# Tuning a nanobody against a catfish CARD8 protein

The target comes from caspase recruitment domain-containing protein 8 (isoform X5) of the catfish Silurus asotus.

Target sequence: MFIYLSAADFVDKHRDILIQKVSSVMEIADGLLSKEMINDELYSTIRAAATSPEKMRILYTNCLTFRAVKEEYYTILKKKNPHLVDKLENGSSNA

The binder is a 122-residue nanobody.

Starting sequence: QVQLQESGGGLVQAGGSLRLSCAKSGRTDSIFAMGWFRQAPGKEREFVAAIKWLSGSTNYADSVKGRFTILRDKGMNTAYLQMNSLEPEDTAVYYCAALEGNGWDLSDAPFWGQGTQVTVSS

Backbone model:
């Protein structure tokens, strides 16, 4: 069984785990801002949230409805959290 | 699929203003950038302006900077081109285009409107 996830499918499939495990949320927001994918208002809203899971929920609700943002988010995740991404992808490749 | 419909074209005297609209419909959540191109008779289609949907970041051709403003209304699924200080050289068919990716190169965009005529008389 050879099913390959797109970047968009990966970040959608693993939403709950990523919300719980990713602590470097402002690094993700920095990357999106630098590529002009979000504006200063949304960036500040993410920064103001009290906890990493809250920041991640804002990201998923407000940004990660667009395929282009999902692709960039995946790129940043793979760069900043390579072991988490590898673990989750290896599990998916056995499915 | 995504469909784009332009409106707001017409005849206007030099120095005047028009606002073009481009409404997107269908599966619009995939669209991350929208923009405008124009084509005058006998000329190649040229870039006018583009806007990134979520951030609102804009890019303009040098020939229209300071005169044209691109805007979007996320609730209306519509991009606008406010054209001020119009010149006869702005006369063209204006086309709306949309991209799914994060970029500014709408010349290869997968979605195009059918165009709306803008005529600027002297």
């Amino acid at each position: 069984m050879f099913i390959y996830l797109s970047a968009a499918d990966f970040v959608d499939k693993h939403r709950d785990i990523l919300i719980q495990k990713v602590s470097s949320v402002m690094e993700i927001a920095d990357g999106l801002l630098s590529k002009e994918m979000i504006n200063d208002e949304l960036y500040s809203t993410i920064r103001a949230a009290a906890t990493s899971p809250e920041k991640m929920r804002i990201l998923y609700t407000n940004c990660l409805t667009f395929r282009a943002v999902k692709e960039e988010y995946y790129t940043i995740l793979k760069k900043k959290n390579p072991h988490l991404v590898d673990k989750l992808e290896n599990g998916s490749s056995n499915a | 699929q995504v469909q784009l419909q332009e409106s707001g074209g017409g005849l206007v005297q030099a120095g005047g203003s028009l606002r073009l609209s481009c409404a997107k419909s269908g599966r619009t959540d995939s669209i991350f950038a929208m923009g405008w191109f124009r084509q005058a008779p006998g000329k190649e289609r040229e870039f006018v302006a583009a806007i990134k949907w979520l951030s609102g970041s804009t890019n303009y051709a040098d020939s229209v900077k300071g005169r044209f403003t691109i805007l979007r209304d996320k609730g209306m699924n519509t991009a606008y081109l406010q054209m001020n200080s119009l010149e006869p050289e702005d006369t063209a068919v204006y086309y709306c285009a949309a991209l799914e990716g994060n970029g500014w190169d709408l010349s290869d965009a997968p979605f195009w409107g059918q165009g709306t005529q803008v005529t600027v008389s002297s």

The site spans two stretches of helix and loop on the target, Lys35 to Leu42 and Asn62 to Val69, and the nanobody reaches it with all three binding loops, CDR1, CDR2 and CDR3. Residues are numbered sequentially along each chain, not by an antibody scheme.

Nothing here was measured in a lab: both the structures and the effects on binding are computed. Each variant is made from, and compared with, the best design so far, called the parent. All substitutions are in the nanobody.

## Lys52Arg

Lys52, in CDR2, packs against the target's Glu36, forms a salt bridge with it and hydrogen-bonds to the backbone of Lys35. Would arginine here make a poorer binder?

Yes, the prediction is poorer, with no reliable pose, so the parent stays. Arginine keeps the charge, but its broad, flat tip may not fit where lysine's compact amine does.

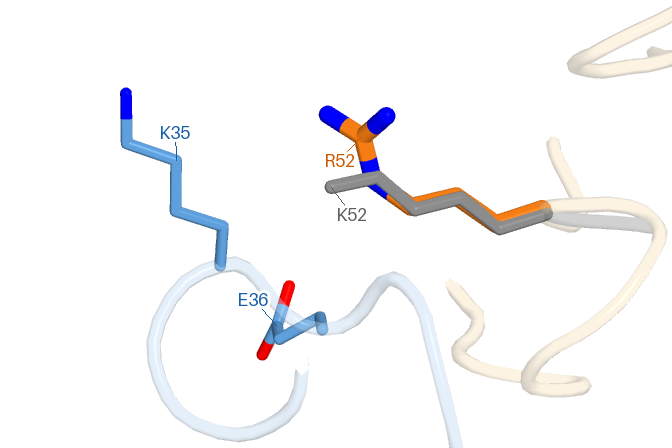
Lys52Arg, overlaid on the parent's pose near Lys35 and Glu36, with the old side chain gray, the new one orange and target residues blue. These views use one predicted model apiece and draw its polar contacts as dashes; the description keeps to bonds found in a majority of the models.

## Ser30Leu and Trp53Leu

Ser30, in CDR1, has no steady target contact, while Trp53, in CDR2, rests on the target's Phe66. Which binds more strongly, the parent or a variant with leucine at both?

The variant is predicted to be far stronger and becomes the parent. Leu30 packs against the target's Arg67, and Leu53 still covers Phe66. The binder's Asp29 gains a backbone hydrogen bond to Arg67, and its Leu54 reaches Ile38, although its Arg27 now lies near the like-charged Arg67. The loops seem to settle more closely, but neither substitution can be credited alone.

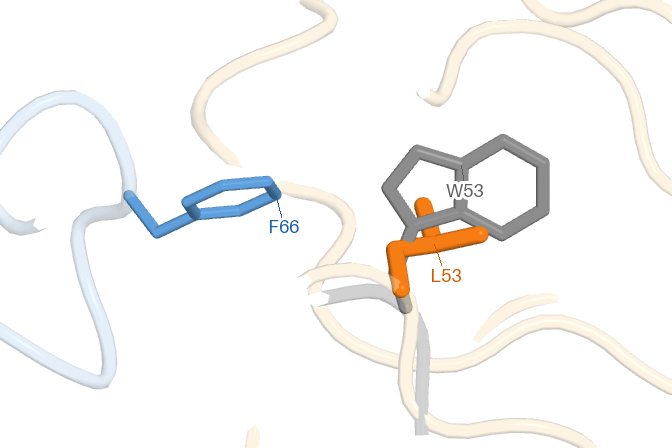
Trp53Leu beside the target's Phe66.

## Asp29Val

Asp29, in CDR1, makes that backbone-to-backbone hydrogen bond with the target's Arg67. Does binding rise with valine?

No, predicted binding falls sharply, and the pose becomes uncertain. A backbone bond does not explain this side-chain preference; perhaps branched valine disfavors the loop shape the bond needs.

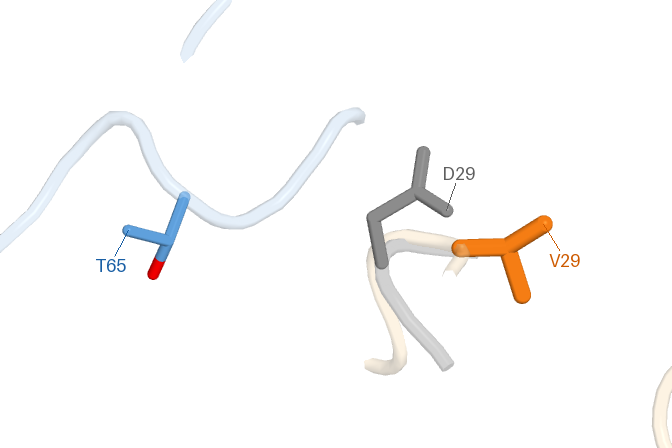
Asp29Val, overlaid on the parent's pose near the target's Thr65.

## Asn102Phe

Asn102, in CDR3, hydrogen-bonds to the backbone of the target's Lys35 and packs against Met37. Would phenylalanine weaken the binder?

Yes, greatly in the model, which cannot place the variant with confidence. The ring cannot supply asparagine's hydrogen bond and may be too bulky.

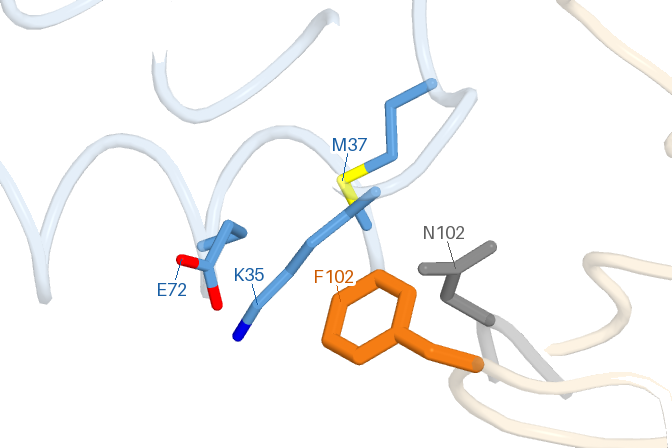
Asn102Phe with the target's Lys35, Met37 and Glu72.

## Leu54Thr

Leu54, in CDR2, nestles among the target's Ile38, Leu42, Cys63 and Phe66. Which binds better here, leucine or threonine?

The parent's leucine is predicted to win by a wide margin, and the variant has no dependable pose. Shorter, polar threonine probably leaves this hydrophobic pocket underfilled.

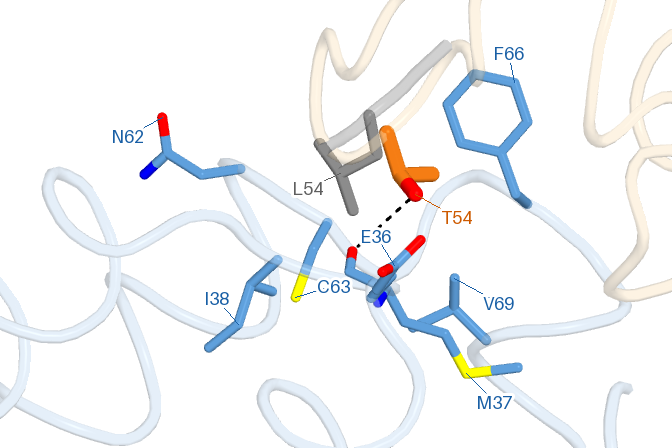
Leu54Thr with target residues including Ile38, Cys63 and Phe66.

## Leu53Glu and Glu100Arg

Leu53 lies against the target's Phe66, and Glu100, in CDR3, just grazes Ala68. Does binding rise with glutamate at 53 and arginine at 100?

No, computed binding drops steeply, and no clear pose emerges. Either change could be responsible: one puts a charge against an aromatic ring, and the other may bring positive charge near the target's Arg67.

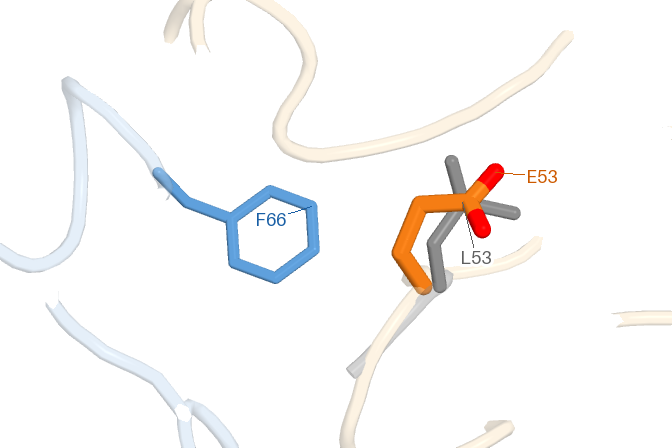
Leu53Glu beside the target's Phe66.

## Leu54Phe

Suppose phenylalanine replaces Leu54 among the target's Ile38, Leu42, Cys63 and Phe66. Would the binder be poorer?

Yes, it is expected to be much poorer, with no trustworthy pose. Hydrophobicity is apparently not enough, and the pocket may be the wrong shape for a rigid ring.

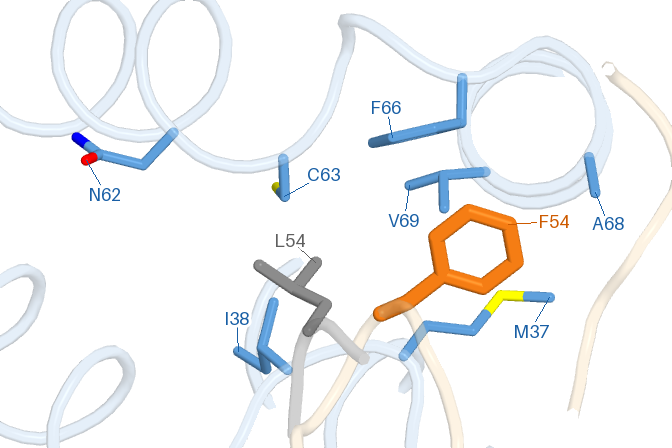
Leu54Phe with target residues including Ile38, Cys63 and Phe66.

## Leu54Ile and Ser55Arg

Next to Leu54 and its pocket, Ser55 packs against the target's Met37 and Ile38. It hydrogen-bonds to the backbone of Glu36, and through its own backbone to Asn39. How does a variant with isoleucine at 54 and arginine at 55 rank?

It ranks far below the parent in predicted binding, and its placement is uncertain. Isoleucine branches closer to the backbone than leucine, and arginine is much larger than serine, so either could spoil the fit.

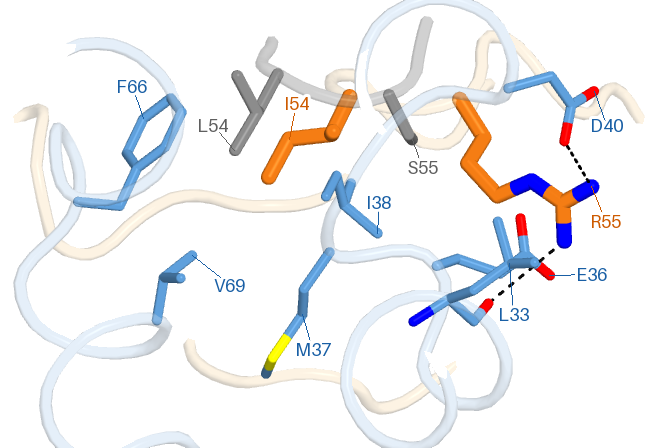
Leu54Ile and Ser55Arg with target residues including Glu36, Met37, Ile38 and Phe66.

## Ile31Val

Ile31, in CDR1, only brushes the target's Phe66. Does binding rise with valine?

Yes, predicted binding rises, and this variant becomes the parent. Val31 touches Phe66 just as lightly, so the contacts do not explain the gain.

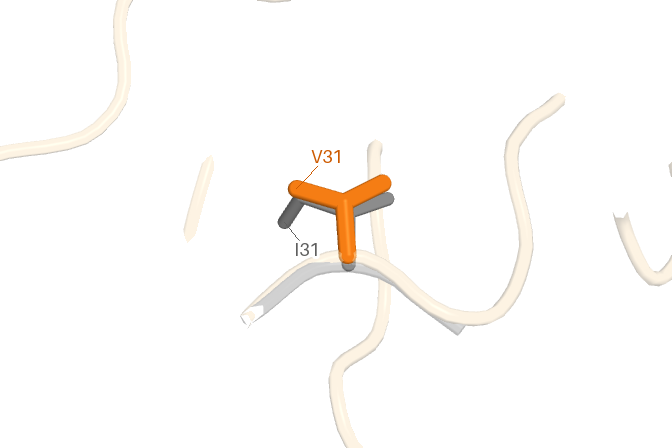
Ile31Val, with no target residue close enough to be drawn.

## Phe32Met and Leu54Asn

Phe32, in CDR1, packs against the target's Met37, Phe66, Ala68 and Val69, while Leu54 fills the neighboring pocket. Would methionine at 32 and asparagine at 54 make a poorer binder?

Yes, far poorer by prediction, with no settled pose. Losing the ring, putting a polar amide in the pocket, or both could be the cause.

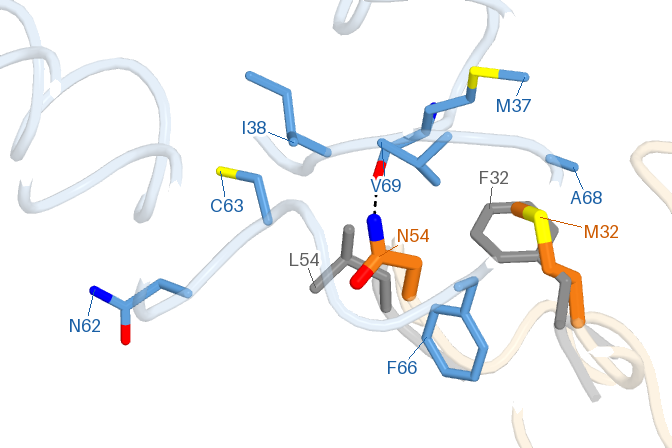
Phe32Met and Leu54Asn with target residues including Met37, Ile38, Phe66 and Val69.

## Asn102Gln

Asn102 touches the target's Met37 and hydrogen-bonds to the Lys35 backbone. Which binds more strongly, the parent or a variant with glutamine?

The parent is computed to be much stronger. Gln102 still packs against Met37 but loses the hydrogen bond, probably because the extra carbon moves its amide out of position. As with phenylalanine, a larger side chain seems ill suited here.

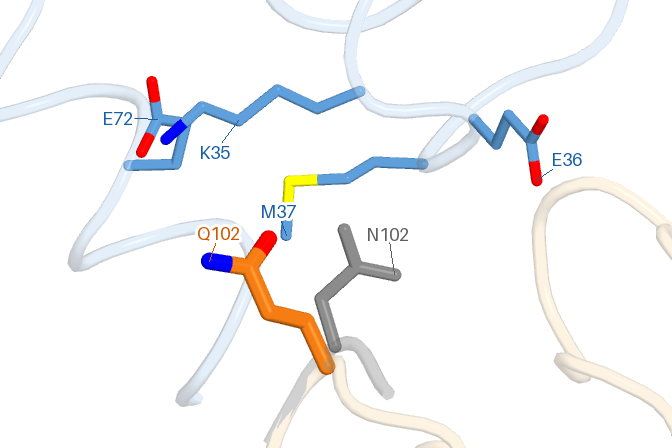
Asn102Gln with the target's Lys35, Glu36, Met37 and Glu72.

## Leu30Ser and Leu54Phe

Leu30 leans on the target's Arg67, and Leu54 occupies the pocket beside Phe66. Does binding rise with serine at 30 and phenylalanine at 54?

No, modelled binding falls a long way, and the pose is unresolved. Leu54Phe was already very costly alone, so this says little about Leu30.

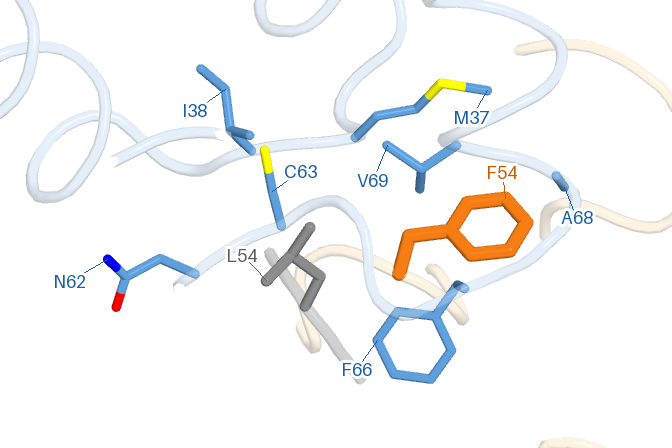
Leu54Phe with target residues including Ile38, Cys63 and Phe66.

## Ala33Ile and Glu100Asp

Ala33, in CDR1, has no lasting target contact, and Glu100 only skims the target's Arg67 and Ala68. Would isoleucine at 33 and aspartate at 100 weaken the binder?

No, it is predicted to be better, and it becomes the parent. Asp100 packs against Arg67, forms a salt bridge with it and hydrogen-bonds to the Ala68 backbone. The binder's Lys52 regains its starting contacts with Lys35 and Glu36, and its Arg27 no longer sits close to Arg67.

The shorter acid plausibly places its charge better. Ile33 still makes no steady contact, but it could help by shaping the loops, so the credit belongs to the pair.

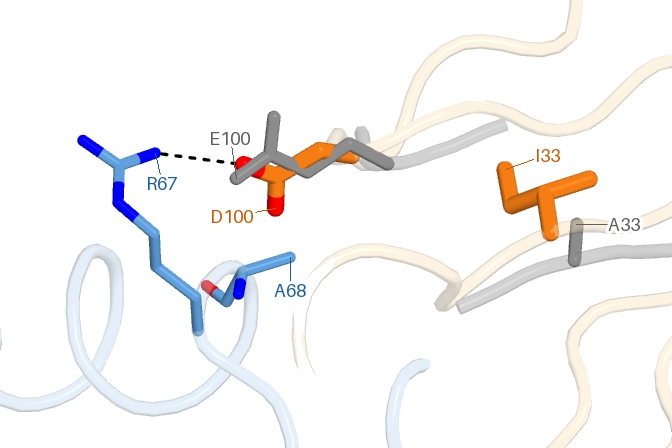
Glu100Asp and Ala33Ile with the target's Arg67 and Ala68.

## Val31Phe and Trp104Asn

Val31 makes only light contact with the target's Phe66, as does Trp104, in CDR3, with Glu36. How does a variant with phenylalanine at 31 and asparagine at 104 rank?

The parent is predicted to bind far more strongly, and the variant lacks a reliable pose. Such faint contacts do not explain the loss; either residue may support the nanobody's own loops.

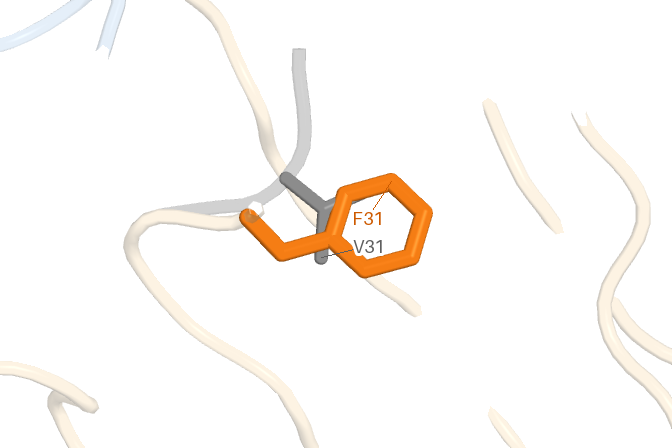
Val31Phe, with no target residue close enough to be drawn.

## Phe32Val and Leu54Thr

Phe32 and Leu54 cover adjoining hydrophobic surfaces that share the target's Phe66. Does binding rise with valine at 32 and threonine at 54?

No, predicted binding drops heavily, with no convincing pose. Both side chains shrink, but Leu54Thr alone was very damaging, so valine's share is unknown.

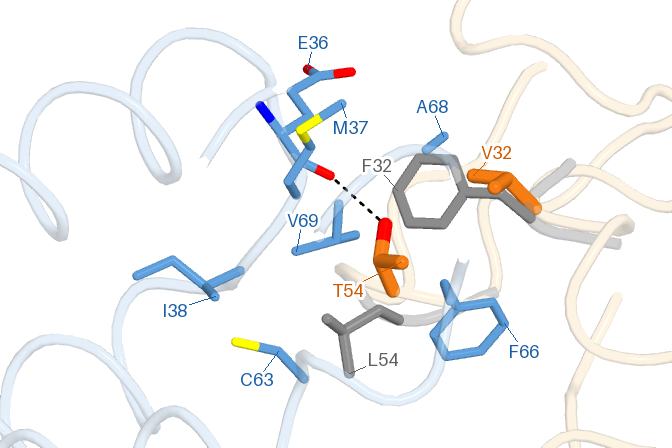
Phe32Val and Leu54Thr with target residues including Met37, Ile38, Phe66 and Val69.

## Phe32Val and Ser55Lys

Phe32 spans the target's Met37, Phe66, Ala68 and Val69, and Ser55 fits along the stretch from Glu36 to Asn39. Would valine at 32 and lysine at 55 make a poorer binder?

Yes, a much poorer one is expected. Val32 reaches only Phe66, while Lys55 packs against Glu36 and Asn39 without serine's hydrogen bonds. The binder's Lys52 loses its bond to Lys35, Leu53 leaves Phe66 and Leu54 loses Leu42. CDR2 seems to be displaced, though either substitution could be responsible.

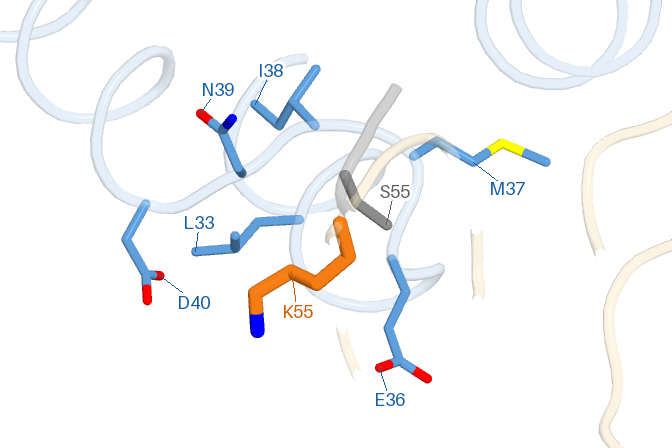
Ser55Lys with target residues including Glu36, Met37, Ile38 and Asn39.

## Lys52His and Leu54Trp

Lys52 engages the target's Lys35 and Glu36, and Leu54 sits in its hydrophobic pocket. Which binds more strongly, the parent or a variant with histidine at 52 and tryptophan at 54?

The parent does by far in the prediction, and the variant cannot be placed reliably. Histidine is shorter than lysine and mostly uncharged, and tryptophan probably overfills the pocket; their effects cannot be separated.

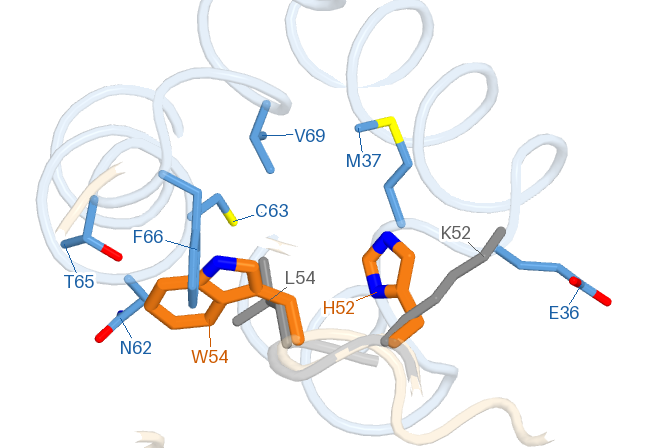
Lys52His and Leu54Trp, overlaid on the parent's pose near target residues including Glu36, Cys63 and Phe66.

## What this target wants

The best design carries Ser30Leu, Ile31Val, Ala33Ile, Trp53Leu and Glu100Asp. It is predicted to bind far better than the starting nanobody, with a confidently modelled interface.

Final sequence: QVQLQESGGGLVQAGGSLRLSCAKSGRTDLVFIMGWFRQAPGKEREFVAAIKLLSGSTNYADSVKGRFTILRDKGMNTAYLQMNSLEPEDTAVYYCAALDGNGWDLSDAPFWGQGTQVTVSS

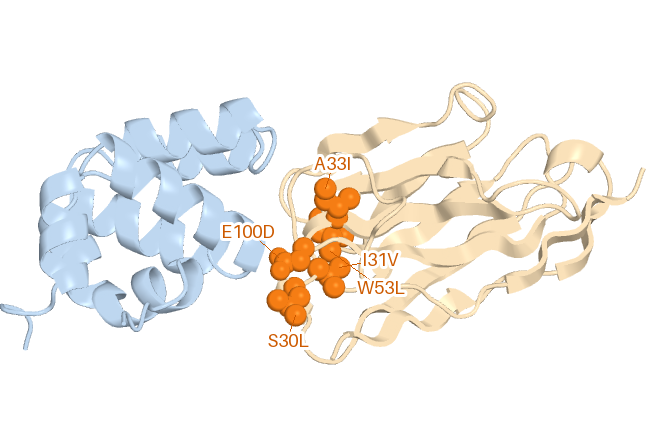
The final complex, with the target pale blue, the binder pale orange and side chains that differ from the start as orange spheres.

The predictions favor a fitted hydrophobic center around the target's Phe66, formed by the binder's Phe32, Leu53, Leu54 and framework Met76. Position 54 has the clearest preference: leucine is far better than threonine or phenylalanine. An aromatic ring at 32 and a small serine at 55 also look worth keeping, though both were changed only in pairs.

At the edges, the predictions favor polar side chains of the right length. The binder's Lys52 and Asn102 hold the target's Lys35 backbone, with Lys52 also pairing with Glu36. Across the site, the binder's Asp29, Leu30 and Asp100 gather around the target's Arg67. Just off the interface, valine is preferred to isoleucine at binder position 31.

The predictions argue against changing the size or polarity of Leu54, putting valine at 29, or enlarging Lys52 or Asn102, even with a chemically similar residue.